# Substitutions in a minibinder against a DUF433 protein

The target is a DUF433 domain-containing protein from Cyanophyceae.

Target sequence: MSTTLTDIGTLIVSTPGICGGRPRITGTRMSVMSIAIDYNAGMTVEEILQEFPHLNLGQIYAALTYYHVNKFSIDQEITAYYEECDRLEKEQLNSLLASALKTKINPLLYKNKGVKDSSKN

Starting binder sequence: SELYRILKGKDPYDPKFFAQAAVELKSQKKQGVKVEELKALIRKVERQLKEFDSEFFTVLRHAVN

All structures and binding effects described here come from computation, not from experiment.

Step 1. Changing Ala19 to Glu, in the binder's second helix, reduces predicted binding. Alanine rests against the target's Leu88 and Glu89, whereas the variant cannot be placed reliably on the target. A longer, negatively charged side chain probably fits poorly so close to Glu89. The starting sequence remains the working design.

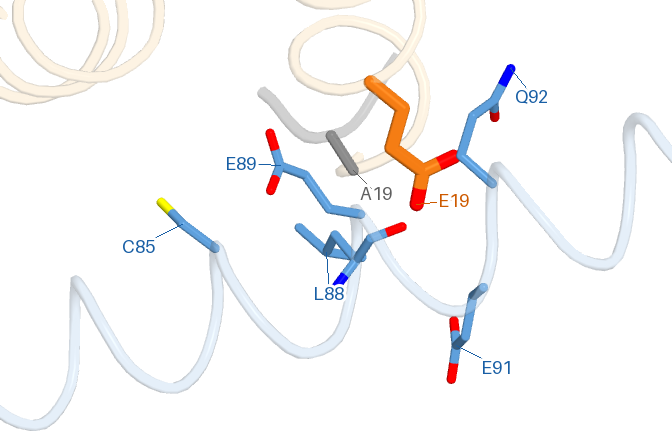
Ala19 to Glu near target Leu88 and Glu89, with the old side chain in gray, the new one in orange and target residues in blue. The close-ups each come from a single predicted structure, whose polar contacts are dashed; the text goes by what most predictions agree on, which may be fewer bonds.

Step 2. With Val23 to His, in the same helix, predicted binding is essentially unchanged. Valine lies against the target's Glu89, Gln92 and Leu93, while histidine only grazes Leu96. Binder Lys26 loses its packing against target Glu89, but binder Arg43 settles against target Glu51, which may compensate. Valine stays.

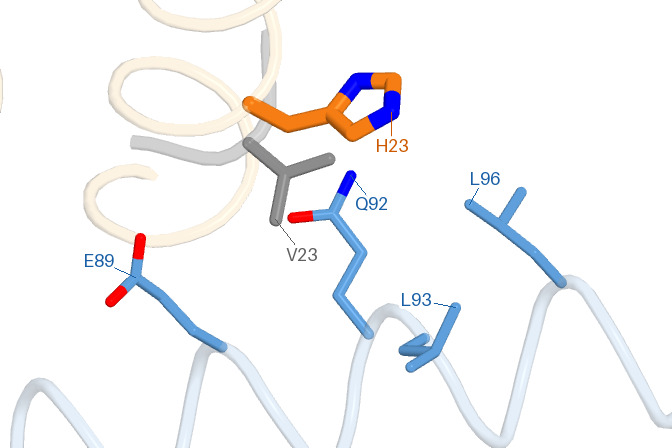
Val23 to His beside target Glu89, Gln92, Leu93 and Leu96.

Step 3. His62 to Gln, in the binder's fourth helix, underperforms in silico. Histidine forms a hydrogen bond with the target's Asp38. Glutamine can also donate hydrogen bonds, so the ring's shape may matter, but the variant has no dependable bound model in which to check this. His62 is retained.

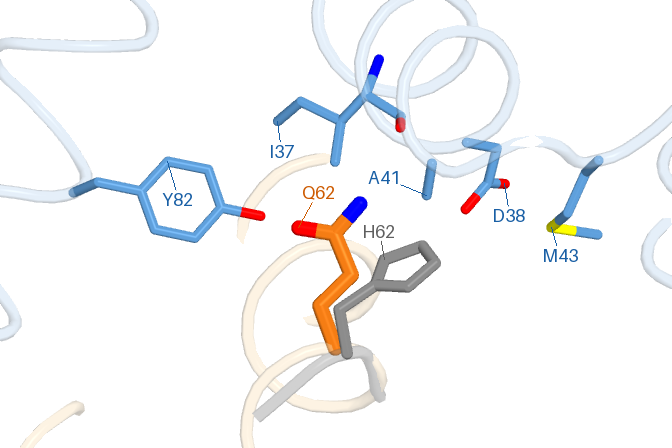
His62 to Gln, overlaid on the earlier design's pose, near target Ile37, Asp38 and Ala41.

Step 4. Gln20 to Met, in the second helix, scores about level with the working design. Either side chain only brushes the target's Gln92, so exchanging a polar amide for a hydrophobic group seems to matter little at this edge of the interface. The substitution is not kept.

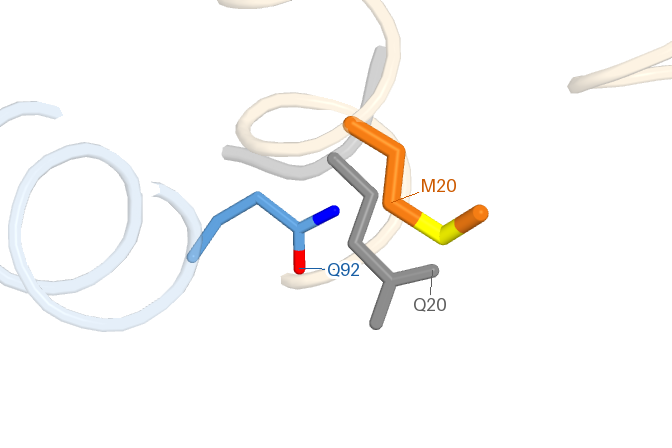
Gln20 to Met next to target Gln92.

Step 5. Val23 to Met leaves predicted binding about the same. Methionine keeps the contact with target Gln92 and reaches Leu96 in place of Glu89 and Leu93. Target Glu51 gains packing from binder Arg43 but loses both packing and a salt bridge from binder Arg61. These exchanges appear to cancel, and valine again stays.

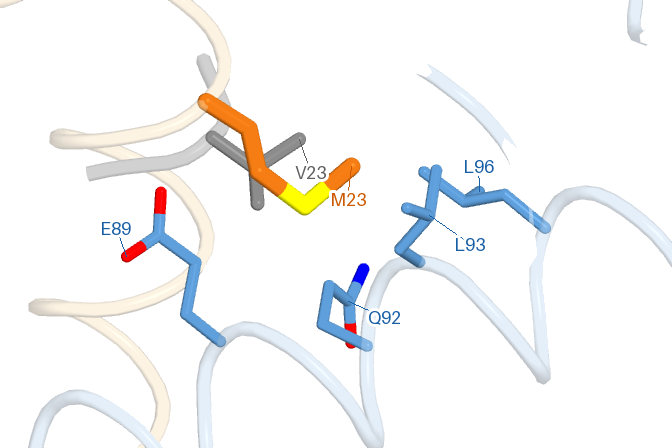
Val23 to Met among target Glu89, Gln92, Leu93 and Leu96.

Step 6. Ala19 to Gly is predicted to bind much more tightly. Without alanine's methyl group, which lay against target Leu88 and Glu89, the position only skims those residues and Gln92. Elsewhere, binder Arg43 gains packing against target Glu51, and binder Val59 against target Cys85. Glycine usually destabilizes a helix, but here the smaller residue may let the binder seat better, which would also fit the result with glutamate. This variant becomes the working design.

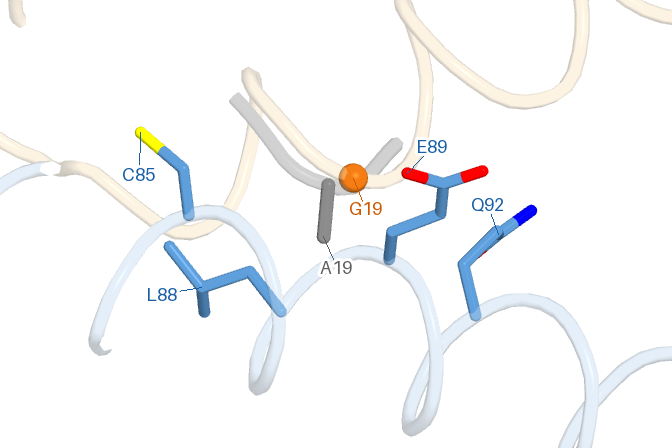
Ala19 to Gly facing target Cys85, Leu88, Glu89 and Gln92.

Step 7. Predicted binding is improved by Ala63 to Lys, in the fourth helix. Alanine has no lasting contact with the target, whereas lysine forms salt bridges with its Asp86 and Glu89 and lies along the latter. A long, positively charged side chain seems well matched to this acidic face of the target helix. Lys63 is carried forward.

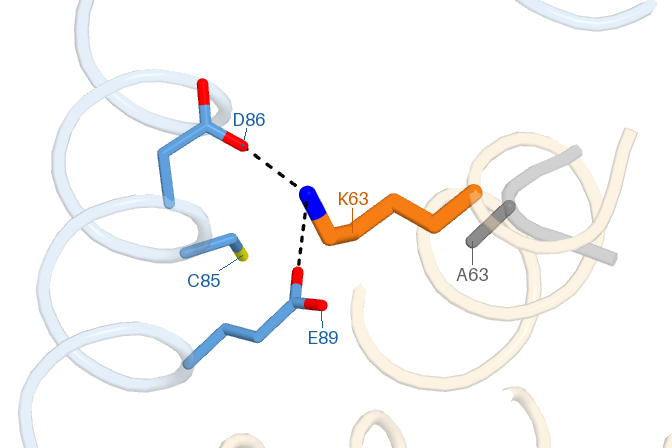
Ala63 to Lys with target Cys85, Asp86 and Glu89.

Step 8. Phe18 to Ile, in the second helix, scores below the working design. Isoleucine keeps the contact with target Cys85 and adds Leu88, while binder Pro15 loses Leu88 and binder Lys63 gains Cys85. These shifts do not readily explain the drop, though a flat ring may cover Cys85 better than a branched chain does. Phe18 stays.

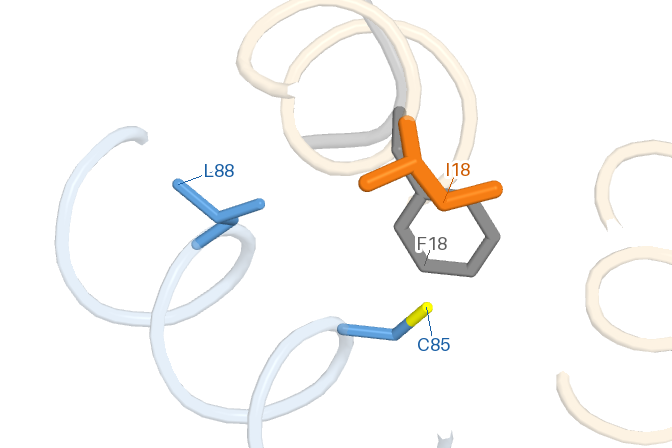
Phe18 to Ile beside target Cys85 and Leu88.

Step 9. Val59 to Trp, in the fourth helix, is predicted to diminish binding sharply. Valine nestles among the target's Tyr81, Tyr82 and Cys85. Tryptophan gives up Tyr81, reaches Glu89 and forms a hydrogen bond with Asp86. The indole is probably too large for the space valine fills, a cost that the new contacts do not repay. The substitution is dropped.

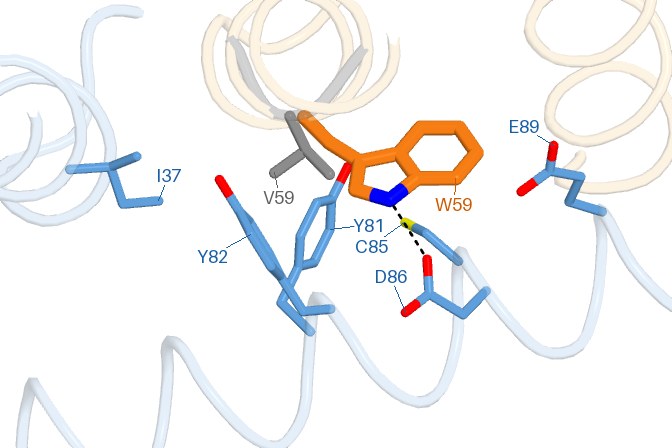
Val59 to Trp among target Tyr81, Tyr82, Cys85, Asp86 and Glu89.

Step 10. Phe56 to Leu, also in the fourth helix, underperforms by a wide margin in silico. The backbone of Phe56 forms a hydrogen bond with target Tyr81, whereas leucine makes only marginal contact there. Since leucine has the same backbone atoms, the ring may act indirectly by holding this part of the binder in position. Phenylalanine is retained.

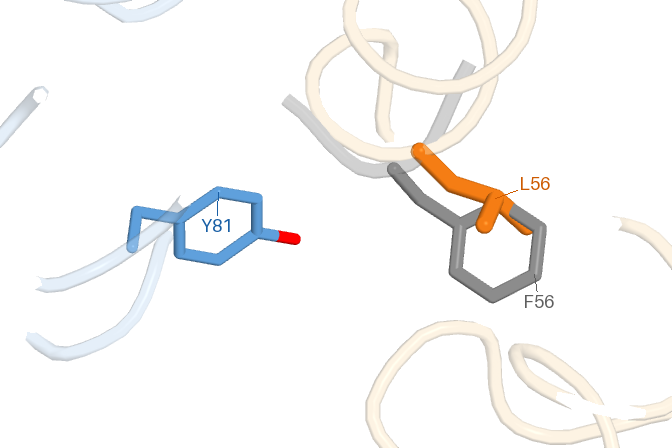
Phe56 to Leu next to target Tyr81.

Step 11. With Val23 to Ser, the binder is predicted to bind more weakly. Valine's packing against target Gln92 and Leu93 gives way to faint contact with Gln92 and Leu96. Target Glu89 loses packing from binder Lys26 and gains it from Phe18, and the backbone of the binder's own Glu51 forms a hydrogen bond with target Arg29. Given that histidine and methionine are tolerated in the starting design, serine may simply be too small. Val23 remains.

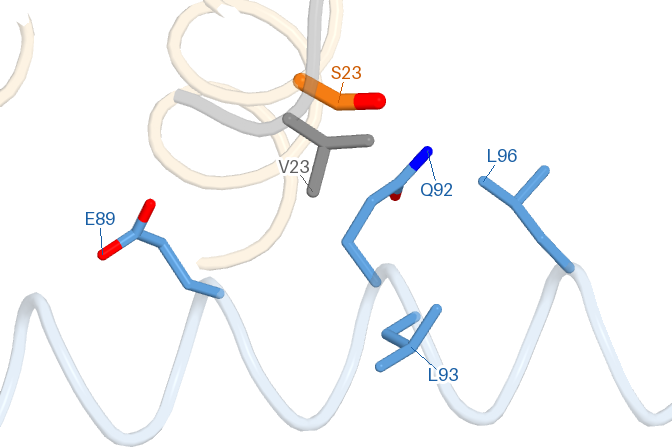
Val23 to Ser near target Glu89, Gln92, Leu93 and Leu96.

Step 12. Predicted binding is greatly reduced by Phe18 to Thr. Phenylalanine sits against target Cys85, which the small, polar threonine hardly reaches. Together with the milder loss for isoleucine, this suggests that the position benefits from hydrophobic bulk, although the lower helix propensity of both beta-branched replacements could contribute. The working design is unaltered.

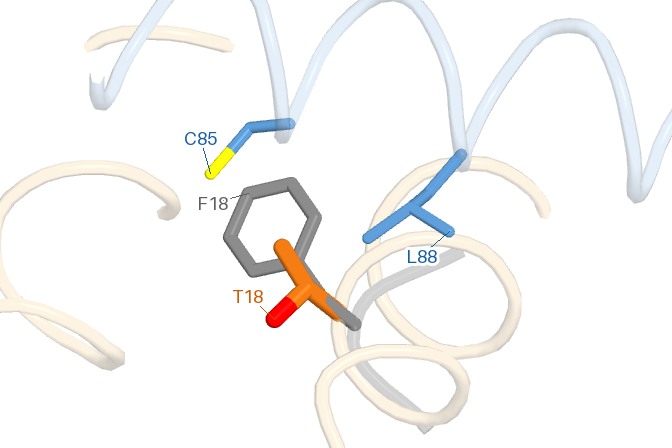
Phe18 to Thr with target Cys85 and Leu88.

Step 13. Phe56 to Tyr scores below the working design. The backbone hydrogen bond to target Tyr81 persists, so the contacts do not account for the loss. Tyrosine costs less than leucine, consistent with a site that prefers an aromatic ring but accommodates the added hydroxyl poorly. Phe56 stays.

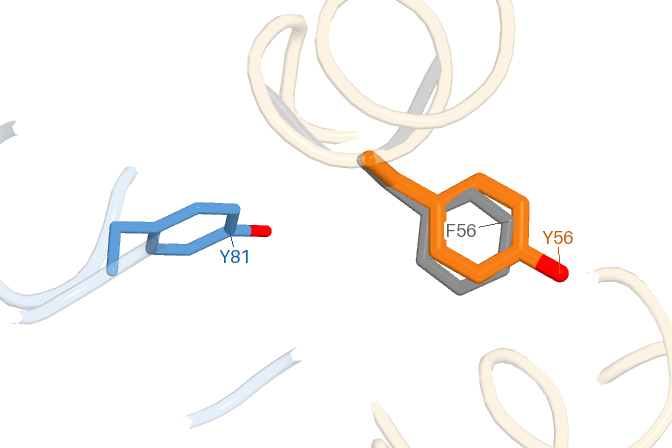
Phe56 to Tyr beside target Tyr81.

Step 14. Glu55 to Lys, near the start of the fourth helix, is predicted to diminish binding. Glutamate forms a salt bridge with target Arg22 and a hydrogen bond with Ser31. Lysine loses both, along with packing against Cys19 and Ser31, but still meets Met33, Tyr81 and Ser34. Its positive charge now lies near Arg22, and the likely repulsion and lost bonds seem to outweigh new contacts between binder Tyr13 and target Cys19. Glutamate is kept.

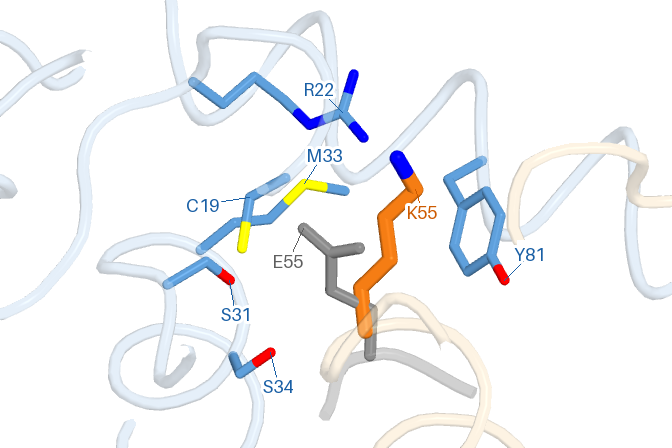
Glu55 to Lys among target Cys19, Arg22, Ser31, Met33 and Tyr81.

Step 15. Asp53 to Ile, in the loop before the fourth helix, scores far below the working design. Aspartate touches target Cys19, forms a hydrogen bond with its backbone and pairs with the charge of Arg29. The variant yields no trustworthy bound arrangement, plausibly because a hydrocarbon side chain can supply neither polar interaction. Asp53 remains.

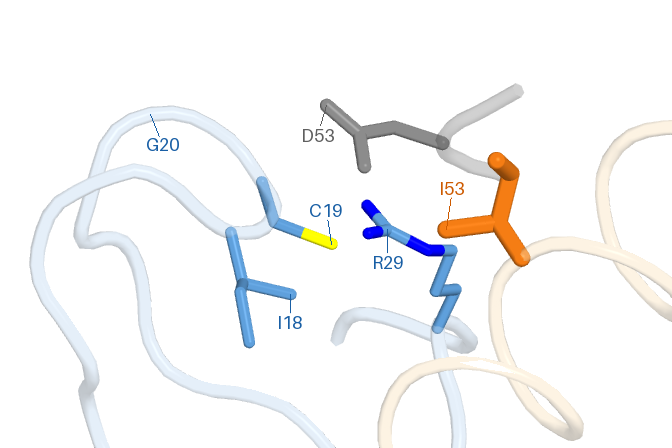
Asp53 to Ile, overlaid on the earlier design's pose, near target Ile18, Cys19, Gly20 and Arg29.

Step 16. Lys50 to Pro, in the same loop, outperforms the working design in silico. Lysine is only in glancing contact with target Arg29, while proline's backbone forms a hydrogen bond with it, as lysine's does in the starting design. Proline may stiffen the loop in a suitable shape, and removing a positive charge near the arginine could also help. Pro50 joins the working design.

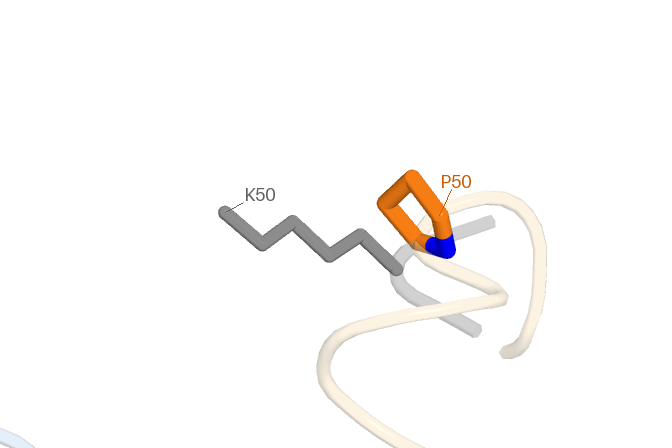
Lys50 to Pro, with no target residue close enough to be drawn.

Step 17. Phe17 to Leu, in the second helix, is predicted to boost binding. Neither residue touches the target consistently, and binder Pro15 loses its contact with target Leu88, so the interface offers no explanation. An effect on the binder's internal packing is possible. Leu17 is kept.

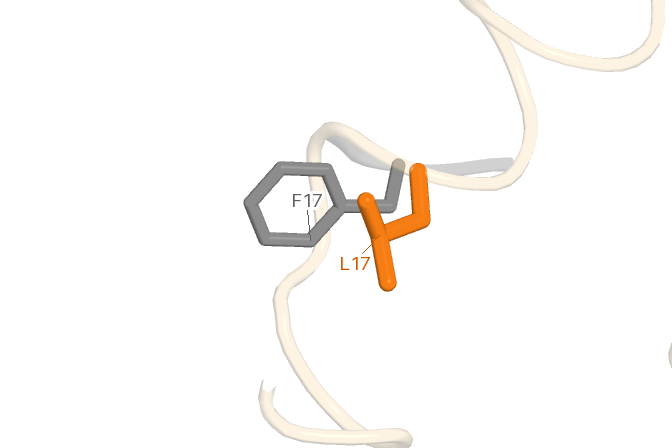
Phe17 to Leu, with no target residue near enough to appear.

The best design combines Phe17 to Leu, Ala19 to Gly, Lys50 to Pro and Ala63 to Lys. It is predicted to bind far more tightly than the starting design, and its interface is modelled with confidence.

Final binder sequence: SELYRILKGKDPYDPKLFGQAAVELKSQKKQGVKVEELKALIRKVERQLPEFDSEFFTVLRHKVN

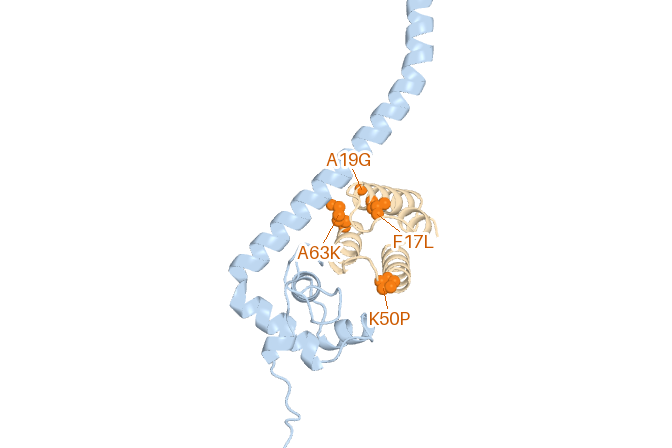
The whole final complex, with the target in pale blue, the binder in pale orange and side chains that differ from the start as orange spheres.

Against this target, the predictions favor a binder whose fourth helix and preceding loop match the local charges. Acidic Asp53 and Glu55 meet the target's Arg29 and Arg22, His62 bonds to its Asp38, and basic Lys63 meets its Asp86 and Glu89. Binder Tyr13, Lys26, Arg43, Ser54, Thr58 and Arg61 add polar contacts in the model, though no substitution tests them.

For shape, the predictions favor phenylalanine at binder positions 18 and 56, a compact valine at 59, glycine at 19, proline at 50 and leucine at 17. Position 20 tolerates methionine, and position 23 accepts valine, histidine or methionine. They disfavor glutamate at 19, serine at 23, smaller side chains at 18, a hydrophobe at 53, charge reversal at 55, leucine or tyrosine at 56, a bulky ring at 59 and glutamine at 62.